# Mutations in an antibody Fv directed at a Moraxella Arm DNA-binding domain-containing protein

The target is an Arm DNA-binding domain-containing protein from Moraxella.

Target sequence: MIEVKTDKQIIALKADQKEYHAKVHGKPRLSIRVRATKKGETKEWVYRYTKNGHTHKEFLGNYPTVSMAMAFDKWQELNELISKDIDPKTHYAKQAKEKERQKKINSALSVWRGQKHSRGAKKTR

Starting Fv, with heavy (HC) and light (LC) chains each numbered sequentially: VH: EVQLVESGGGLVKPGGSLRLSCAASGYTFTYSLIHWVRQAPGKGLEWIGYIKVRTGETHYNEKFKTRFTISVDKAKNSAYLQMNSLRAEDTAVYYCTRNTPLEEPLDYWGQGTLVTVSS VL: DIQMTQSPSSLSASVGDRVTITCRASEDDVFYLAWYQQKPGKVPKLLIYDINNLYTGVPSRFSGTGSGTDYTLTISSLQPEDVATYFCQQAEDSPLTFGQGTKLEIK

Structure prediction before any mutation:
């Protein structure tokens, strides 16, 4: 089993006939999936966890767009969720819905404030 | 130190019922999953199922799902295996063992308790 | 269900020998793979987890590797206290399954 610790080691990972995973040193449940593409290879961060008797994979994005530091932050966040028996998929879906709801509220407040400001100006005489 | 201690084994007739206990100590019980695994005399290991102590969520090997029930009493730091409609092939040493949501391997095992199903 | 097939079923070796025990999974991509040691009359004891991680307190002569569907437990220099039955186990997918065991004896 290949294990990586540094950016140099991740960069050195090369595509093979079949996809493979490299473990991340000191980061249980975190690995890099290496797959061949027409252009070379992709190196994707993967977090593995078990729920309802099945192992699930949460894909965290491609190296180097998602840096080691970014992946380690996501790893810590996922560890926190798993330790509290919170399903990552449900959690992030709920966050996405809340962010969208807040955007709609902020948009509505901006329009309402514009209208109130306009009416307030007409009143001051 | 982490300890798991099974009890409640013994001789039971076919068709009978038995409840096994697993008393845990030396760690924070609520952060663990308790698994039950059995080993028939001279045979290999067979996984029965687990309970997540924090939530009460259970998951079973389908082979046992209709006859065996895993439960927990957080106040007593104990898990239980209720076995119903016992058969001769259920004769085995029954172990409780644990892992955590973040650590998949079964790192601590109890001493086992023998269940003998015989006329 | 993921089946784990161990080989050999039993083996005898001399103190100092390099011993290998293999486990084959019926499916690819088993990551949560562990090895357990069960000495005669004792309970199972964790040796290796996540294919190649040595559990705390386990002698460094034990090691694990894995590729594709094949996983190997190696004892680099067999010691008298290593007489035991060894089991591989997967926790990738329910039901959790064990190999049938490999009984290791000293010549």
């Amino acid at each position: 089993m290949i294990e990586v610790k540094t950016d140099k080691q991740i960069i050195a990972l090369k595509a093979d006939q079949k996809e493979y995973h490299a473990k991340v040193h000191g980061k249980p449940r975190l690995s890099i999936r290496v797959r061949a593409t027409k252009k070379g290879e992709t190196k994707e961060w993967v977090y593995r966890y078990t729920k309802n008797g099945h192992t699930h994979k949460e894909f965290l994005g491609n190296y180097p767009t998602v840096s080691m530091a970014m992946a380690f932050d996501k790893w810590q966040e996922l560890n926190e969720l798993i330790s509290k028996d919170i399903d990552p998929k449900t959690h992030y879906a709920k966050q996405a819905k809340e962010k969208e709801r807040q955007k709609k509220i902020n948009s509505a407040l901006s329009v309402w404030r514009g209208q109130k400001h306009s009416r307030g100006a007409k009143k001051t005489r | 130190e982490v300890q798991l201690v099974e009890s409640g084994g013994g001789l039971v007739k076919p068709g009978g019922s038995l409840r096994l206990s697993c008393a845990a100590s030396g760690y924070t019980f609520t952060y663990s999953l308790i698994h039950w695994v059995r080993q028939a005399p001279g045979k290999g290991l067979e996984w029965i199922g687990y309970i997540k102590v924090r939530t009460g969520e259970t998951h079973y090997n389908e082979k046992f799902k209709t006859r065996f029930t895993i439960s927990v009493d957080k106040a007593k730091n104990s898990a239980y295996l209720q076995m119903n409609s016992l058969r001769a092939e259920d004769t085995a040493v029954y172990y409780c063992t644990r892992n955590t949501p973040l650590e998949e391997p079964l790192d601590y095992w109890g001493q086992g308790t023998l269940v003998t199903v015989s006329s | 269900d993921i089946q784990m097939t161990q080989s050999p079923s039993s083996l005898s070796a001399s103190v100092g020998d390099r011993v290998t025990i293999t486990c084959r999974a019926s499916e690819d991509d088993v990551f949560y793979l562990a090895w357990y040691q069960q000495k005669p009359g004792k309970v199972p004891k964790l040796l290796i987890y996540d294919i190649n991680n040595l559990y705390t307190g386990v002698p460094s002569r034990f090691s694990g590797t894995g590729s594709g569907t094949d996983y190997t437990l190696t004892i680099s220099s067999l010691q008298p206290e290593d007489v035991a039955t060894y089991f591989c186990q997967q926790a990738e997918d329910s039901p959790l399954t064990f190999g049938q065991g490999t009984k290791l004896e000293i010549k």

All structures are predicted, and the binding outcomes are computed from them rather than measured.

Design 1. HC L102S ranks far lower than the starting Fv. The CDR-H3 leucine lies against target R29, N79, I82 and S83, and its backbone hydrogen-bonds to R29. With serine, the model finds no reliable binding arrangement, probably because a small polar side chain cannot cover this largely helical patch.

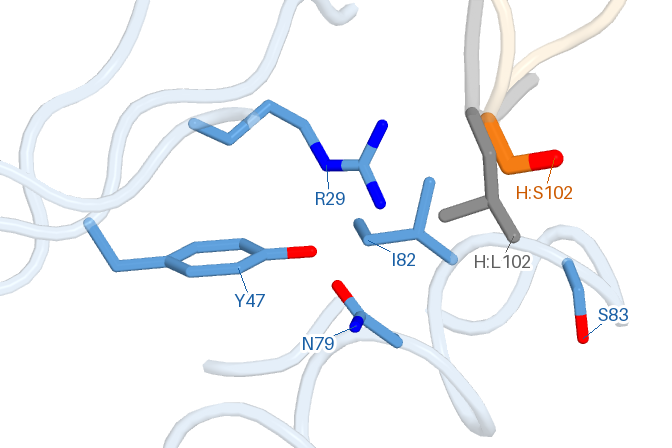
HC L102S is shown with the old side chain in gray, the new one in orange and target R29, N79, I82 and S83 in blue. Each close-up shows one of several predicted models, with close polar atoms joined by dashes; some don't hold up in repeat predictions, and the text doesn't count them.

Design 2. With LC N52F, predicted affinity falls sharply. The CDR-L2 asparagine hydrogen-bonds to target K23, whereas phenylalanine only rests against target M1 and K23. Elsewhere, LC D29 gains a hydrogen bond to target H21, and HC T55 leaves target D85. Nonpolar contact appears to be a poor substitute for a polar partner to the lysine.

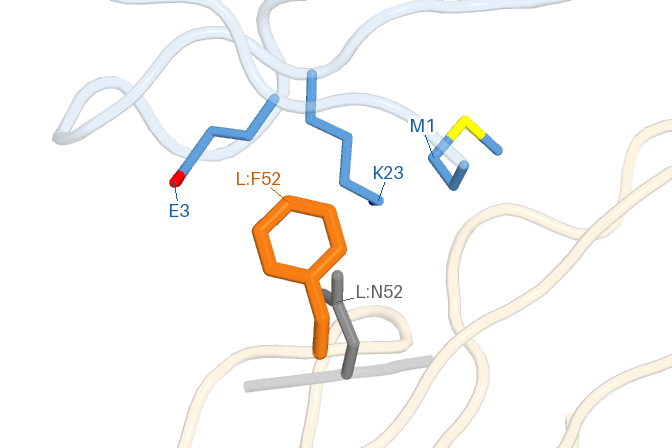
LC N52F is shown beside target M1, E3 and K23.

Design 3. HC L102H with LC A91G/S94T ranks far worse than the start. Originally, HC L102 covers the patch around target I82, LC A91 grazes target T50 and T55, and LC S94 shares a backbone hydrogen bond with target G53. The new complex is too uncertain to interpret. Loss of the leucine is a plausible cause, given design 1, but is not isolated here.

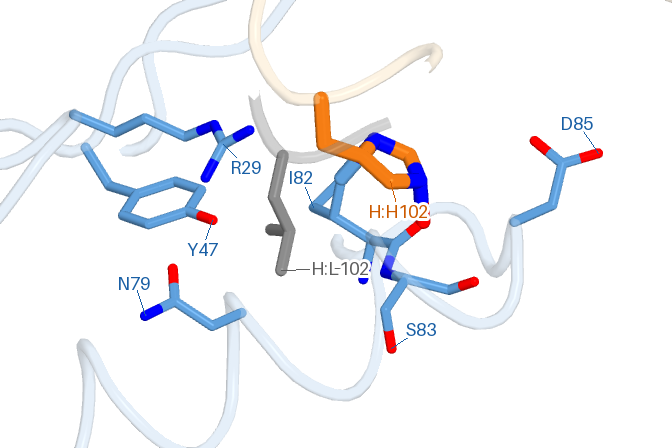
HC L102H appears with target R29, N79, I82 and S83.

Design 4. LC E92Y is predicted to be strongly deleterious. The CDR-L3 glutamate forms a salt bridge with target R48 and holds target T55 through packing and backbone hydrogen bonds. The mutant cannot be placed with confidence. Tyrosine removes the charge and adds a bulky ring, which may disturb the close approach of the two backbones.

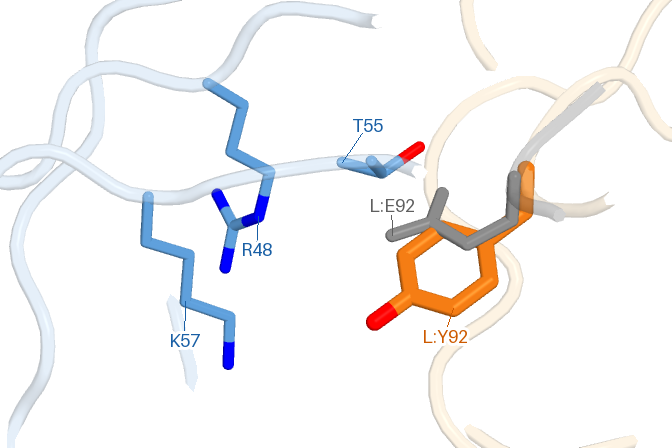
LC E92Y is drawn with target R48, T55 and K57.

Design 5. LC N52E/D93E/S94L is much less likely to bind, by the model. The original residues hydrogen-bond to target K23, H54 and G53, respectively, and no dependable complex emerges after their replacement. All three side chains grow and may no longer suit these short contacts, although their effects cannot be separated.

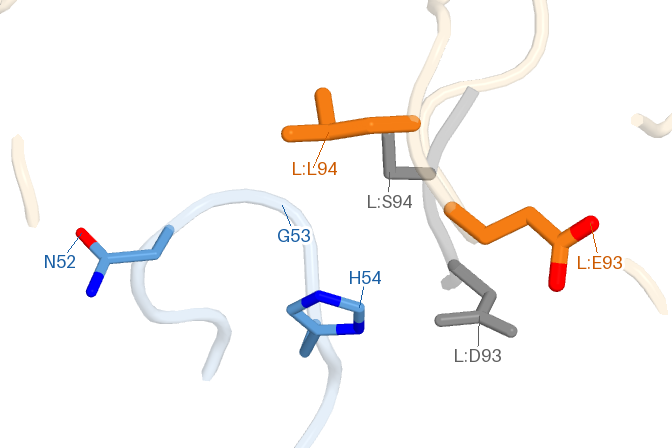
LC D93E/S94L is shown near target N52, G53 and H54.

Design 6. HC R54Y with LC E92D ranks lower than the start. The CDR-H2 arginine forms a salt bridge with target D85, while tyrosine makes no lasting contact. The shorter LC D92 keeps the contacts with target T55 but loses the bridge to target R48, and HC Y50 loses its hydrogen bond to target G53. The removal of two charge pairs plausibly explains the decline.

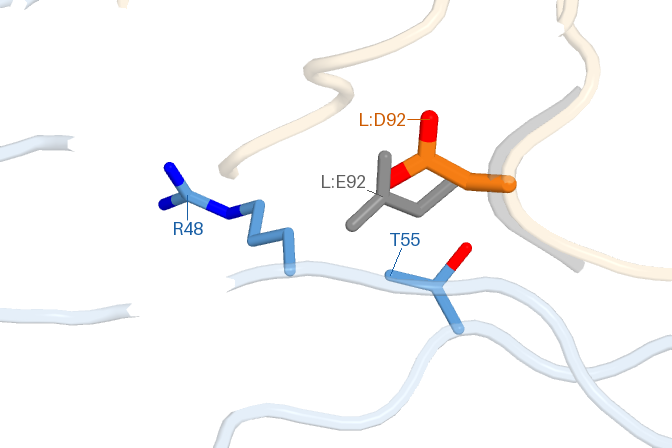
LC E92D appears beside target R48 and T55.

Design 7. Predicted affinity falls with LC A91F. Like alanine, phenylalanine only brushes target T50 and T55. Packing against target D85 shifts from HC T55 to HC R54, and LC G66 gains a backbone hydrogen bond with target M1. These contacts do not explain the loss, and the starting Fv remains the running best.

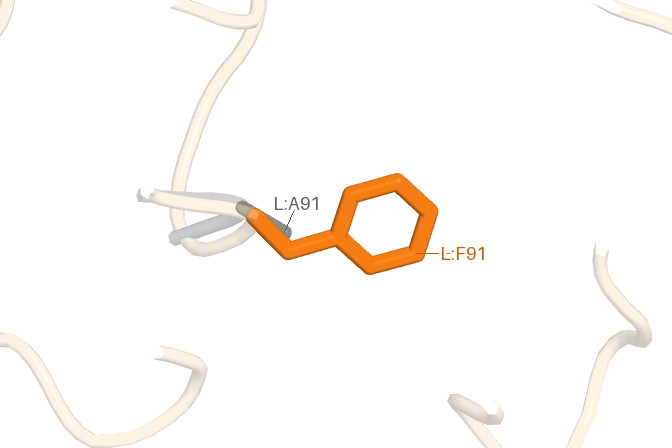
LC A91F is shown with no target residue near enough to draw.

Design 8. HC E57T/P101L/P105V ranks higher and becomes the running best. HC P101 contacts target I82, whereas its leucine replacement lies against target D85. HC position 57 gives up a marginal contact with target N52, and HC position 105 has no stable contact before or after. Nearby, HC E103 gains a salt bridge with target R29 and HC E104 settles against target T50. LC G66 also gains a backbone hydrogen bond with target M1, while HC T55 leaves target D85. Removing two prolines may let CDR-H3 fit more closely, but no single mutation can be credited.

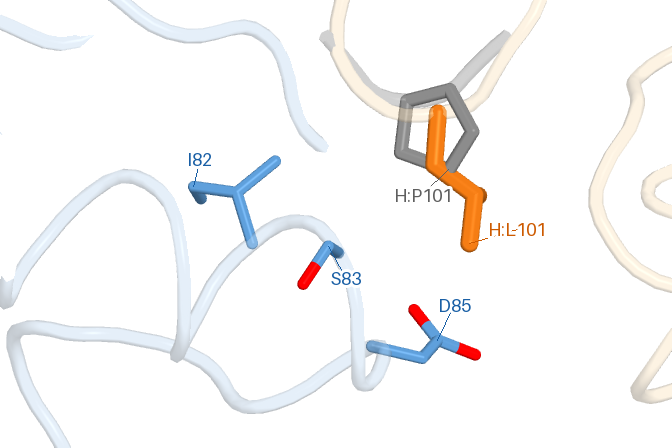
HC P101L is drawn with target I82, S83 and D85.

Design 9. LC S94V, added to design 8, is predicted to be beneficial and is carried forward. Valine packs against target G53 and keeps the backbone hydrogen bond to it, just as serine does, so the contacts leave the gain unexplained. One possibility is that the compact, branched side chain steadies the CDR-L3 backbone.

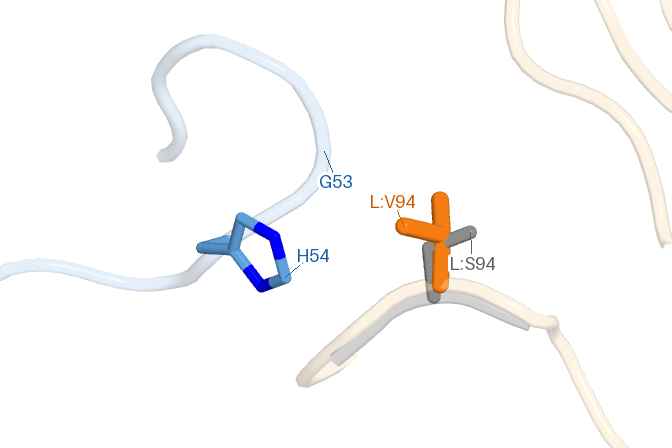
LC S94V is shown next to target G53 and H54.

Design 10. LC Y32L/N53Q/D93Q ranks worse than design 9. Before mutation, LC Y32 lies against target R48 and T55 and hydrogen-bonds to the R48 backbone, LC N53 bonds to target K23, and LC D93 bonds to target H54 and T55. Each replacement makes only a glancing contact. The salt bridge from LC D29 to target R48 and the hydrogen bond from HC E104 to target T50 also disappear, and gains elsewhere, such as LC F31 against target H21, apparently do not compensate.

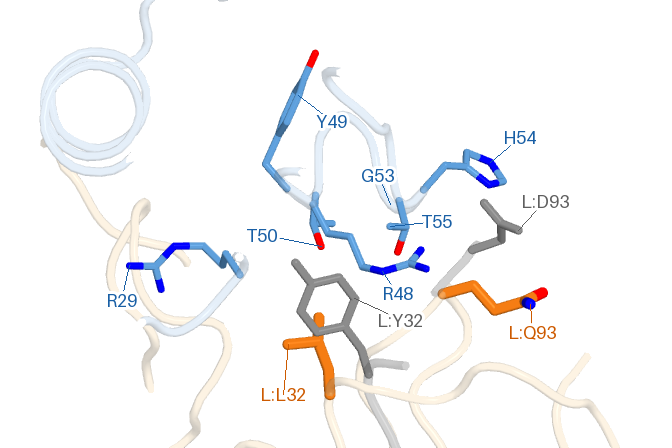
LC Y32L/D93Q appears with target R48, T50, G53, H54 and T55.

Design 11. For HC Y50K/R54L with LC V94Y, predicted affinity falls steeply. In the running best, HC Y50 and LC V94 both hydrogen-bond to the backbone of target G53, and HC R54 pairs with target D85. The mutant has no well-defined placement. Crowding at the glycine and loss of the salt bridge could both contribute.

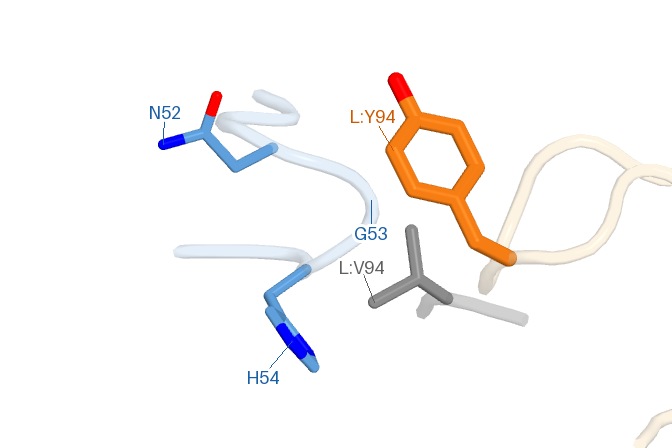
LC V94Y is drawn near target N52, G53 and H54.

Design 12. HC L102P with LC D29V ranks far lower than the running best. The leucine's contacts around target R29 and I82 and the aspartate's salt bridges to target R48 and K57 give way to an unreliable complex. Proline restricts the backbone and lacks leucine's reach, and valine has no charge, so two separate anchors are probably weakened together.

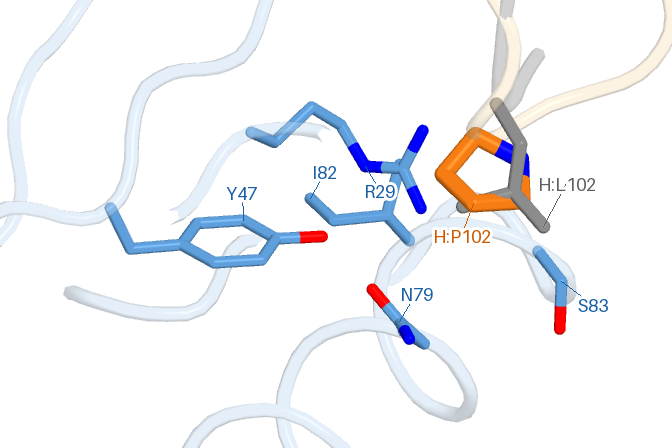
HC L102P is shown with target R29, N79, I82 and S83.

Design 13. The model makes HC R54D with LC D29Y far less likely to bind. HC position 54 loses its salt bridge and packing with target D85, whose negative charge it now shares. In CDR-L1, tyrosine rests on target H21 in place of the bridges to target R48 and K57. LC F31 gains contact with target M1, and HC Y31 loses contact with target K84. The result suggests that the added aromatic packing cannot replace complementary charges.

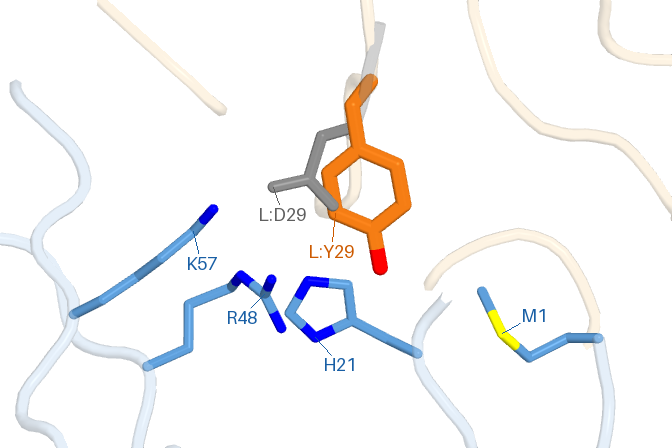
LC D29Y appears with target M1, H21, R48 and K57.

Design 14. HC R54L/H59G with LC D50G is predicted to be highly deleterious. HC L54 still touches target D85 but cannot form the salt bridge, and HC G59 loses the histidine's hydrogen bond and packing with target N52. LC G50 retains the backbone hydrogen bond to target K23. Despite some new packing elsewhere, HC Y50 releases target G53 and LC N53 loses its bond to target K23, so the damage seems to extend beyond the mutated sites.

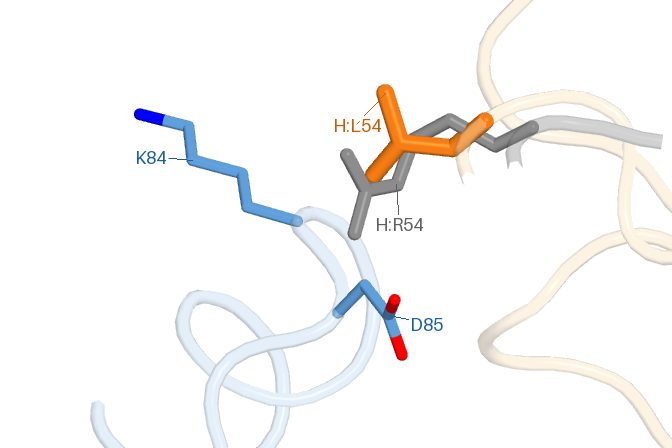
HC R54L is drawn beside target K84 and D85.

Design 15. Predicted affinity rises with LC Y32F/N53D, and both mutations are kept. Phenylalanine gives up tyrosine's hydrogen bond to the target R48 backbone, but packs against target R29 and T50 as well as R48 and T55. Aspartate turns the hydrogen bond with target K23 into a salt bridge, although it sits near the like charge of target E3. Broader ring contact, the new charge pair or both may account for the gain.

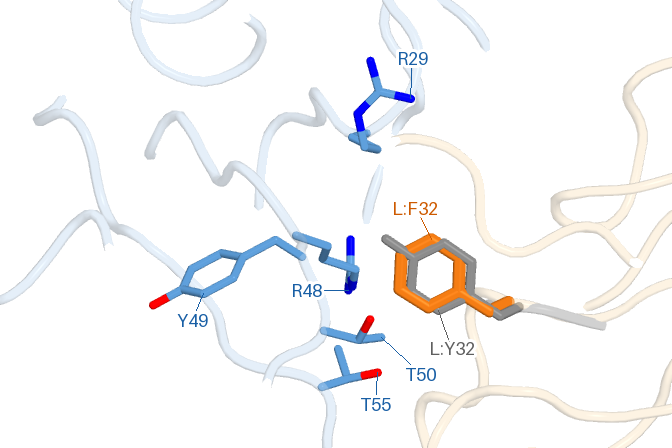
LC Y32F is shown among target R29, R48, Y49, T50 and T55.

Design 15 is the best overall and ranks far higher than the start, with a confidently predicted interface. It carries HC E57T/P101L/P105V and LC Y32F/N53D/S94V.

Final sequence: VH: EVQLVESGGGLVKPGGSLRLSCAASGYTFTYSLIHWVRQAPGKGLEWIGYIKVRTGTTHYNEKFKTRFTISVDKAKNSAYLQMNSLRAEDTAVYYCTRNTLLEEVLDYWGQGTLVTVSS VL: DIQMTQSPSSLSASVGDRVTITCRASEDDVFFLAWYQQKPGKVPKLLIYDINDLYTGVPSRFSGTGSGTDYTLTISSLQPEDVATYFCQQAEDVPLTFGQGTKLEIK

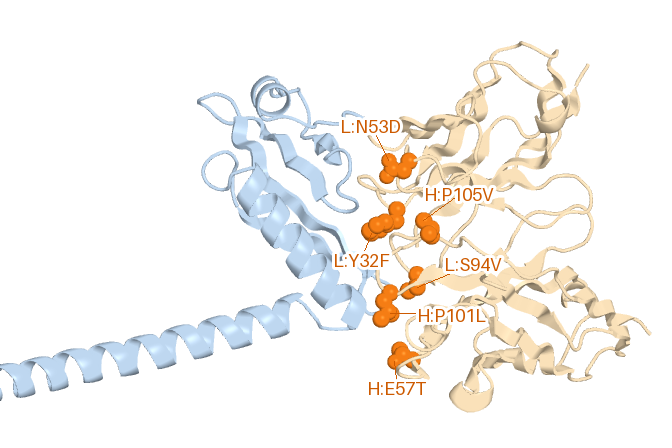
The final complex is shown with the target in pale blue, the binder in pale orange and the mutated side chains as orange spheres.

The predictions favor a binder that matches the target's charges. Acidic residues at LC 29, LC 53 and HC 103 face target R48 and K57, K23, and R29, respectively, while basic HC K52 and R54 face target D85. For packing, they favor leucine at HC 102 against the patch around target I82 and an aromatic ring at LC 32, where the hydroxyl appears dispensable. The target segment from N52 to T55 is held largely through its backbone, by HC Y50 and H59 and by LC E92, D93 and V94.

Single mutations support leucine at HC 102, asparagine at LC 52, a small alanine at LC 91, valine at LC 94 and glutamate at LC 92, although the last lacks its salt bridge to target R48 in the final complex. The other preferences, including replacement of the prolines at HC 101 and 105, rest on combined mutations or modelled contacts. The predictions disfavor aromatic rings at LC 52, 91 and 92, polar residues or proline at HC 102, and combinations that enlarge LC 94 beyond valine or remove the salt bridges of HC R54 and LC D29.